A protein surface crowded with charged side chains is hard to bind, because each polar group stripped of its water needs a replacement partner. Such a site occurs on the archaeal phosphoribosylformylglycinamidine synthase subunit PurS, where strands, a helix and a loop present acidic and basic residues around a few hydrophobic ones. The binder considered here is an antibody Fv. Its modelled structures and binding effects may be plausible, but all are computed and none is measured.

Target sequence: MLKATIIVKLKEGVDDPEGKTIKHSLELLNFEGIKEVKVAKLYEIYLDLSLEDGKKEVEEMIKKLLVNPIIHDYEFRVEEI

Starting Fv: VH: QVQLQESGAEVMKPGASVKISCKATGYGFTPFFMEWMKQRPGGGLEYIGEIFLVYGEAYYNEKFKGKATFTADTSSNTAYMQLSSLTSEDSAVYYCARVLNGREYWGQGTTLTVSS VL: DIELTQSPATLSVTPGDSVSLSCRASQSISDYLHWYQQKSHEPPRLLIKYASTRASGIPSRFSGSGSGTDFTLSINSVETEDFGMYFCGQTFLFPYTFGGGTKLEIK

Predicted structure:
Amino acid sequence: MLKATIIVKLKEGVDDPEGKTIKHSLELLNFEGIKEVKVAKLYEIYLDLSLEDGKKEVEEMIKKLLVNPIIHDYEFRVEEI
Amino acid sequence: QVQLQESGAEVMKPGASVKISCKATGYGFTPFFMEWMKQRPGGGLEYIGEIFLVYGEAYYNEKFKGKATFTADTSSNTAYMQLSSLTSEDSAVYYCARVLNGREYWGQGTTLTVSS
Amino acid sequence: DIELTQSPATLSVTPGDSVSLSCRASQSISDYLHWYQQKSHEPPRLLIKYASTRASGIPSRFSGSGSGTDFTLSINSVETEDFGMYFCGQTFLFPYTFGGGTKLEIK
Repeated sequence: MLKATIIVKLKEGVDDPEGKTIKHSLELLNFEGIKEVKVAKLYEIYLDLSLEDGKKEVEEMIKKLLVNPIIHDYEFRVEEI
Repeated sequence: QVQLQESGAEVMKPGASVKISCKATGYGFTPFFMEWMKQRPGGGLEYIGEIFLVYGEAYYNEKFKGKATFTADTSSNTAYMQLSSLTSEDSAVYYCARVLNGREYWGQGTTLTVSS
Repeated sequence: DIELTQSPATLSVTPGDSVSLSCRASQSISDYLHWYQQKSHEPPRLLIKYASTRASGIPSRFSGSGSGTDFTLSINSVETEDFGMYFCGQTFLFPYTFGGGTKLEIK
């Protein structure tokens, strides 16, 4: 059993429409002093694969779906559990 | 630009403890993982372990359990490694490193000298 | 722990020579083998990742090959800036490990 942990954030300077929408909604709810809201994603993916196959599959998941290298920064780890 | 800045060189006596810091600076991104390595004179590199900063979970090479302790202060973007019960075998250069977007970044190294 | 054995320990060459450095793993590590260059008083620099992929900014004279247990770093036409230490390292299985290094020195 493998656990992949993948953290994906927008690069510095990339527009964050979800963060902006959340900030606006919080201001409409009368929260004050909000300077910025930034949103990130953390994926925990559990795999029933060998260590070799699981590492390869996670890298393909990142490349094909989870991360857009133009707008995202990411870090990841794959561990046996 | 991502940079890892380590604390300065240390000279310590046997039996003491030391805490080495590694501060991530540059382009707006807080580290989620930090790795630690030891390099003795003669060039041999050893992986000490890593800390997963999001959960505060540390993973140690069995060889360094009881010797090294990882902590972090995410508000200051700083990871720490404490080495306890120092001996001459702990004299080495210590590196922190991280992988961001598939790229490796290394600190400049912290030289530790343990002598009486 | 996975042991990485590098050979030769020292390689003395003249600029313009082509060389190959060997790294052997004690068990299969697939292609999770990386090559590093280290100059005096500097941290290691990643040259080749995943056995054969050059890291960003690394000159094309550096190439890597191998899979499983036997890996090779090749430097075509060594330049004076290439002299230094070379390490292999594996990220297949924790704890990650490094080879003992190969010193590339001027003849």

Numbering runs sequentially along each chain, and residues without a heavy-chain or light-chain label belong to the target. The heavy chain lies mainly over the strands, and the light chain against the helix. Each candidate is made from, and compared with, the best design so far, called the reference.

The first candidate is heavy-chain F29R + light-chain F92L. The former phenylalanine, in CDR-H1, rests on Lys9, Asp73 and Glu75; the latter, in CDR-L3, touches Leu51 and Glu52 and hydrogen-bonds to Lys55 through its backbone. The pair is far superior by the score and becomes the reference. The leucine preserves its predecessor's contacts, while the arginine finds no steady partner. Heavy-chain Tyr27 and Tyr59 gain hydrogen bonds to Asp73 and Arg77, respectively. Removing a ring from charged surroundings may help, but the two changes cannot be credited separately.

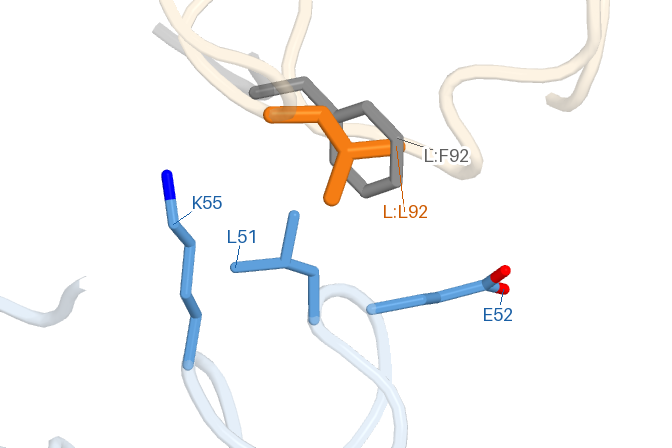
Light-chain F92L is shown with Leu51, Glu52 and Lys55, with the old side chain gray, the new one orange and target residues blue. In every panel, a dashed line is a polar contact in that particular model; the text follows the consensus of the predictions, so the two can differ.

Heavy-chain V99S + light-chain Y96F alters a CDR-H3 valine that only grazes Glu75 and a CDR-L3 tyrosine that scarcely reaches Lys55. The combination is predicted to be severely damaging, and no reliable complex emerges. Such marginal contacts do not explain the result; either residue may instead support the antibody's own loops.

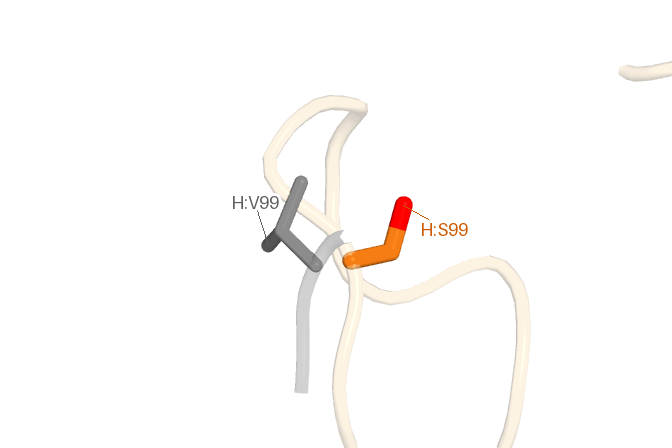
Heavy-chain V99S is shown, with no target residue near enough to draw.

Light-chain T91F replaces a CDR-L3 threonine whose backbone hydrogen-bonds to Lys55. The change is predicted to be tolerated, with no clear gain, and is not carried forward. The bond survives, as expected of a main-chain interaction, but the ring adds no contact, and heavy-chain Phe32 ceases to lean on Glu75.

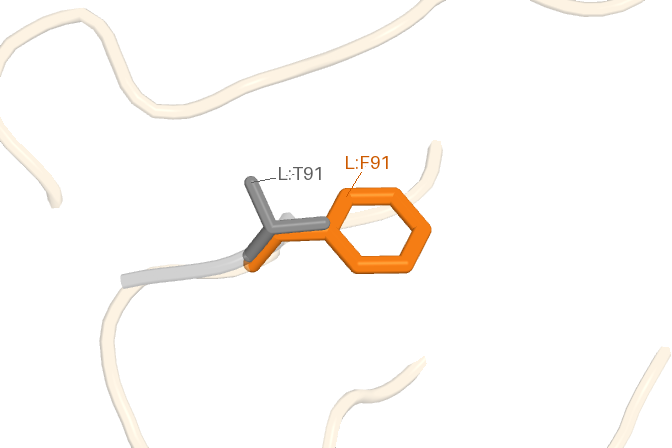
Light-chain T91F is shown without target residues, as none is within drawing range.

In heavy-chain F52I + G102D, the original CDR-H2 phenylalanine lies against Ile7, and the CDR-H3 glycine just brushes Tyr74. This candidate is greatly inferior by the score, and its placement on the target is uncertain. Isoleucine may cover the hydrophobic patch poorly, or aspartate may strain the loop and bring negative charge toward an acidic strand.

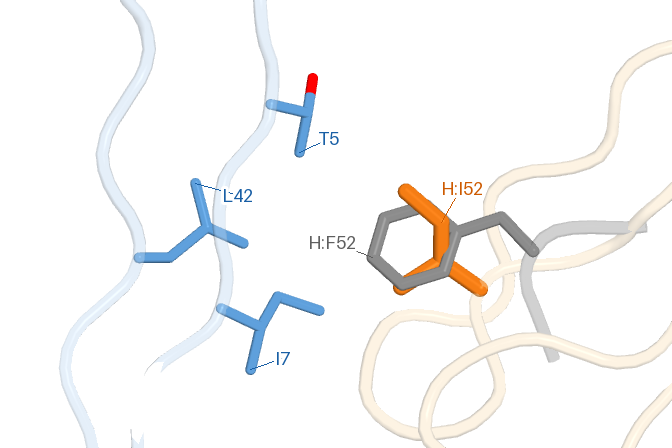
Heavy-chain F52I is shown beside Thr5, Ile7 and Leu42.

Light-chain S30I removes a CDR-L1 serine that sits against Glu52 and hydrogen-bonds to both it and Lys56. The substitution is predicted to be highly damaging. Isoleucine still touches Glu52 but makes neither bond, and light-chain Leu92 loses Leu51. A hydroxyl can both donate and accept hydrogen bonds, which probably suits this spot between opposite charges.

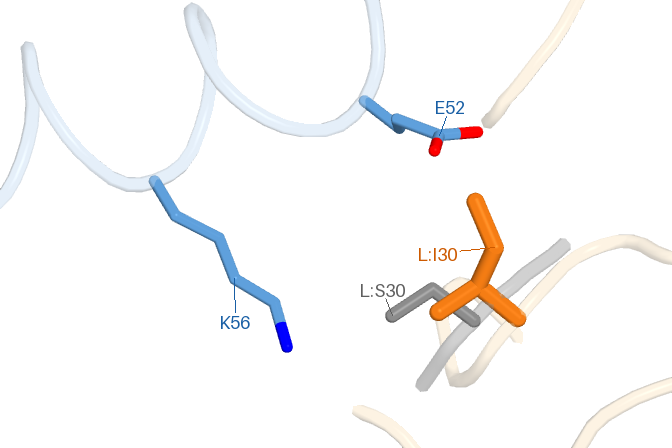
Light-chain S30I is shown with Glu52 and Lys56.

Heavy-chain N101G acts on a CDR-H3 asparagine that nestles against Asp73 and Tyr74, hydrogen-bonding to the former and to the backbone of the latter, partly through its own main chain. By the score, the candidate is far inferior. No dependable binding mode is found. Glycine lacks the amide and loosens the loop, so it probably undoes the pairing with this strand.

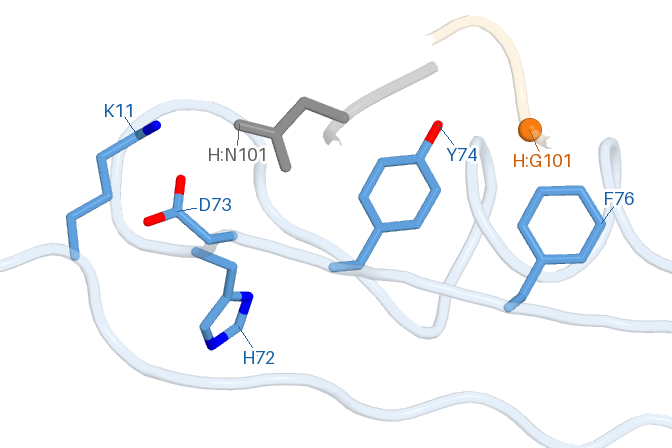
Heavy-chain N101G, overlaid on the reference pose, is shown with Lys11, His72, Asp73, Tyr74 and Phe76.

Heavy-chain F32N exchanges a CDR-H1 phenylalanine that contacts Ile7, Lys9 and Glu75, with a backbone hydrogen bond to the last. This change is predicted to be advantageous and enters the reference. Asparagine gives up Lys9 but retains the other contacts and adds a hydrogen bond to Glu75. Heavy-chain Phe33 and Tyr59 lose their bonds to Glu75 and Arg77, respectively. On balance, an amide seems a better neighbor for the carboxylate than a ring does.

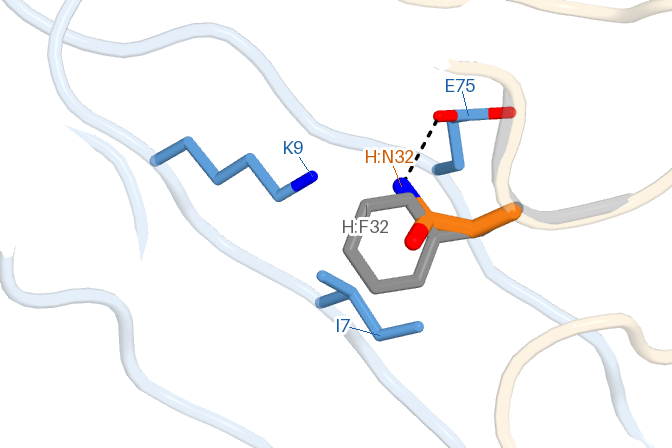
Heavy-chain F32N is shown with Ile7, Lys9 and Glu75.

Heavy-chain F33S + N101G removes a CDR-H1 ring spanning Ile7, Glu75, Phe76 and Arg77, along with the asparagine bonded to Asp73 and Tyr74. The prediction is of severe damage, and the complex cannot be modelled with confidence. Serine is probably too small to cover the same surface, but the glycine suffices for such an outcome, leaving the ring's importance unresolved.

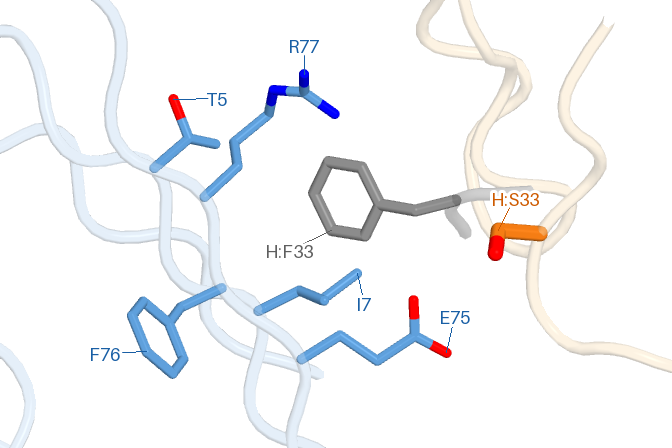
Heavy-chain F33S is shown with Thr5, Ile7, Glu75, Phe76 and Arg77.

Heavy-chain G28S + T30S changes two CDR-H1 residues: a glycine whose backbone hydrogen-bonds to Glu12, and a threonine in faint contact with Lys9 and Glu75. The candidate is superior by the score, and both serines join the reference. The contacts remain the same and so offer no explanation, although an effect on loop conformation is conceivable.

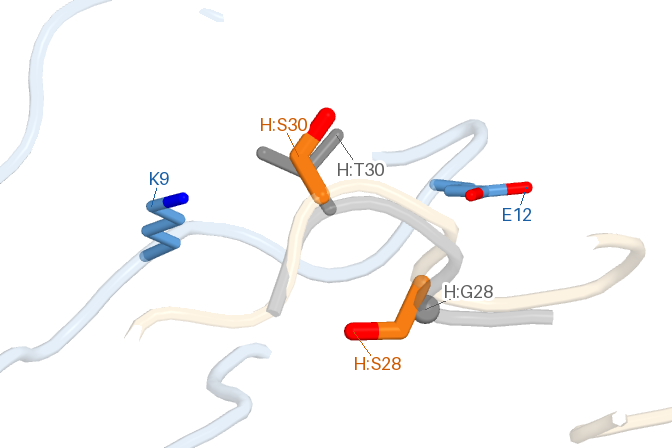
Heavy-chain G28S + T30S is shown with Lys9 and Glu12.

Next comes heavy-chain Y27D + light-chain L92Y. The CDR-H1 tyrosine lies against Glu12 and Asp73, hydrogen-bonding to the backbone of the first and to the second; the leucine touches Leu51 and Glu52 and bonds to Lys55. Together the changes are predicted to be strongly damaging. The aspartate has no lasting contact, and heavy-chain Ser28 loses Glu12, although heavy-chain Arg29 reaches Lys9 and the Leu10 backbone. The new tyrosine keeps the packing but not the Lys55 bond. Repulsion between the aspartate and its acidic neighbors is plausible, though either change could be responsible.

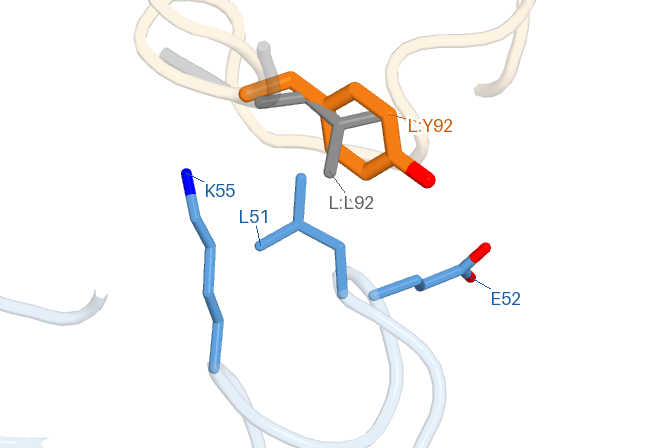
Light-chain L92Y is shown with Leu51, Glu52 and Lys55.

Heavy-chain Y27N + light-chain Y32D replaces that same tyrosine beside Glu12 and Asp73, and another in CDR-L1 that lies along Glu52, Lys55 and Lys56 and hydrogen-bonds to the helix backbone. The result is much inferior by the score. The aspartate forms a salt bridge with Lys55, but the ring's packing disappears, as do the bonds from light-chain Ser30 to Lys56 and light-chain Leu92 to Lys55. The asparagine, though neutral, also fails to engage, suggesting that reach matters at this position as well as charge.

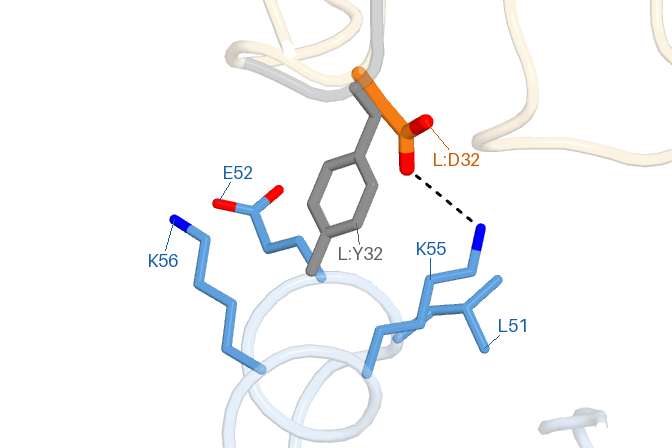
Light-chain Y32D is shown with Leu51, Glu52, Lys55 and Lys56.

Heavy-chain N32F restores the original ring in place of the asparagine that touches Ile7 and hydrogen-bonds to Glu75. The reversal is predicted to be very damaging. Phenylalanine contacts Ile7 and Lys9 but keeps only the backbone bond to Glu75, while heavy-chain Phe33 loses Ile7. Comparisons in both directions thus favor the amide, probably because it satisfies the carboxylate.

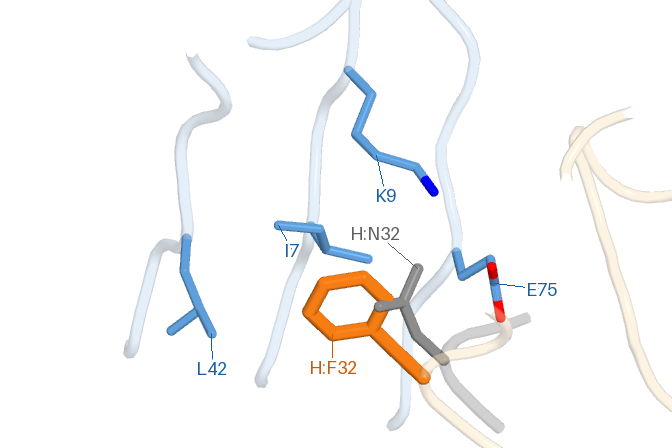
Heavy-chain N32F is shown with Ile7, Lys9, Leu42 and Glu75.

Heavy-chain E50D + N101G shortens a CDR-H2 glutamate that forms a salt bridge with Arg77, and again removes the asparagine paired with Asp73 and Tyr74. The score places this candidate far below the reference, and no trustworthy pose results. Aspartate might fall short of Arg77, but the glycine masks any such effect.

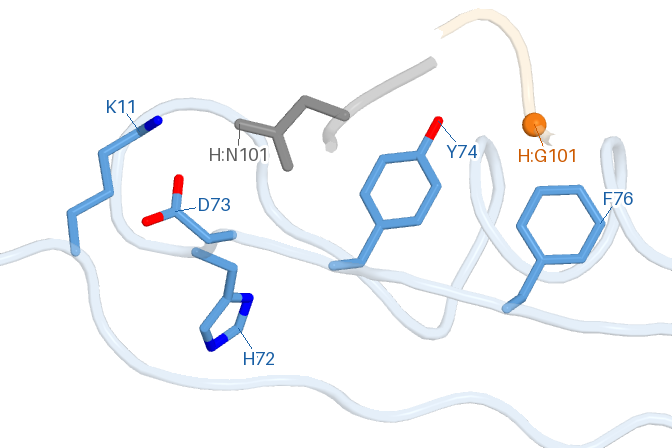
Heavy-chain N101G is superimposed on the reference pose beside Lys11, His72, Asp73, Tyr74 and Phe76.

Heavy-chain Y27R + N101W substitutes both the tyrosine at Glu12 and Asp73 and the asparagine at Asp73 and Tyr74. The pair is predicted to be heavily damaging, with no convincing docked arrangement. Arginine might seem suited to acidic neighbors, but it cannot be judged alone. Tryptophan may be too bulky to reproduce the amide's close bonding to the strand.

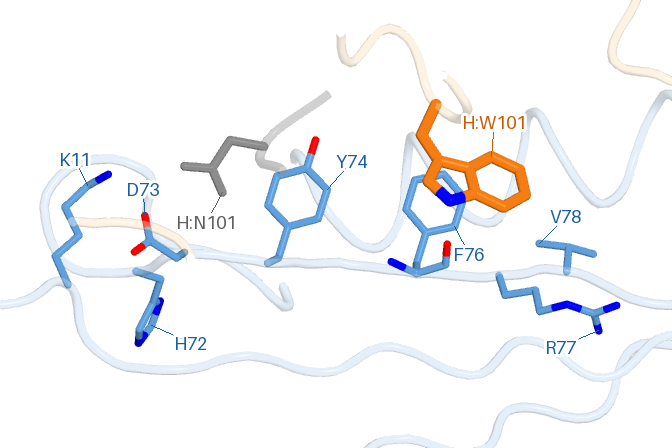
Heavy-chain N101W, placed on the reference pose, is shown with Lys11, His72, Asp73, Tyr74, Phe76, Arg77 and Val78.

Heavy-chain R98K + light-chain Y32H concerns a CDR-H3 arginine salt-bridged to Glu75 and the tyrosine lying along Glu52, Lys55 and Lys56. By the score, this candidate is inferior by a wide margin. Lysine maintains the salt bridge, whereas histidine holds Glu52 and Lys55 but loses Lys56. Heavy-chain Tyr27 also loses Glu12 and its bond to Asp73. The smaller ring may span the helix less well, though the lysine could equally have shifted the heavy chain.

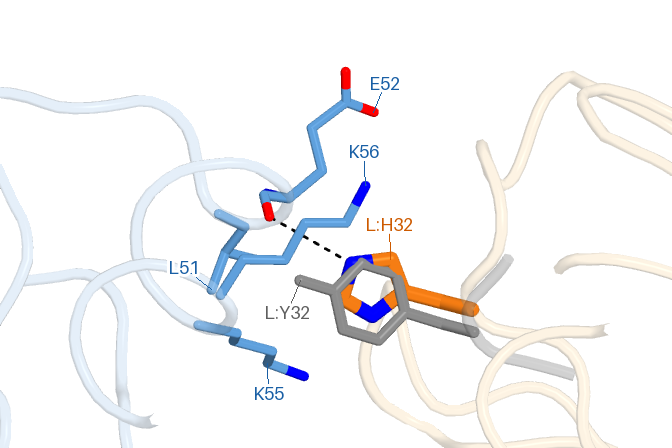
Light-chain Y32H is shown with Leu51, Glu52, Lys55 and Lys56.

The best design overall carries heavy-chain G28S + F29R + T30S + F32N and light-chain F92L. It is far superior to the starting Fv by the score, and its interface is predicted with confidence.

Final Fv: VH: QVQLQESGAEVMKPGASVKISCKATGYSRSPNFMEWMKQRPGGGLEYIGEIFLVYGEAYYNEKFKGKATFTADTSSNTAYMQLSSLTSEDSAVYYCARVLNGREYWGQGTTLTVSS VL: DIELTQSPATLSVTPGDSVSLSCRASQSISDYLHWYQQKSHEPPRLLIKYASTRASGIPSRFSGSGSGTDFTLSINSVETEDFGMYFCGQTLLFPYTFGGGTKLEIK

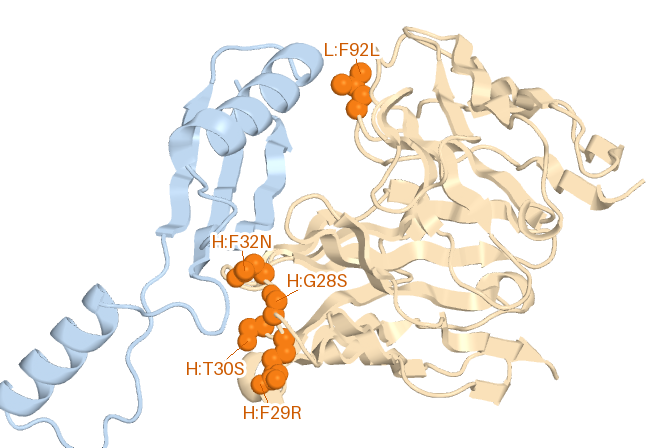
The whole final complex is shown with the target pale blue, the binder pale orange and the side chains that differ from the start as orange spheres.

The predictions favor compact hydrogen-bonding side chains at three positions, each supported by single changes: heavy-chain Asn101 against Asp73 and Tyr74, heavy-chain Asn32 against Glu75, and light-chain Ser30 between Glu52 and Lys56. Combined changes suggest, less firmly, keeping tyrosines at heavy-chain 27 and light-chain 32, where they provide both packing and hydrogen bonds. The modelled interface also rests on heavy-chain Phe33 across the strands, light-chain Leu92 at Leu51, and salt bridges from heavy-chain Glu50 to Arg77, heavy-chain Arg98 to Glu75 and light-chain Asp31 to Lys56, although none is tested in isolation. The predictions argue against replacing the polar anchors with hydrocarbon or glycine, trading a broad aromatic contact for a lone charge pair, or assuming that a residue with little target contact is free to change.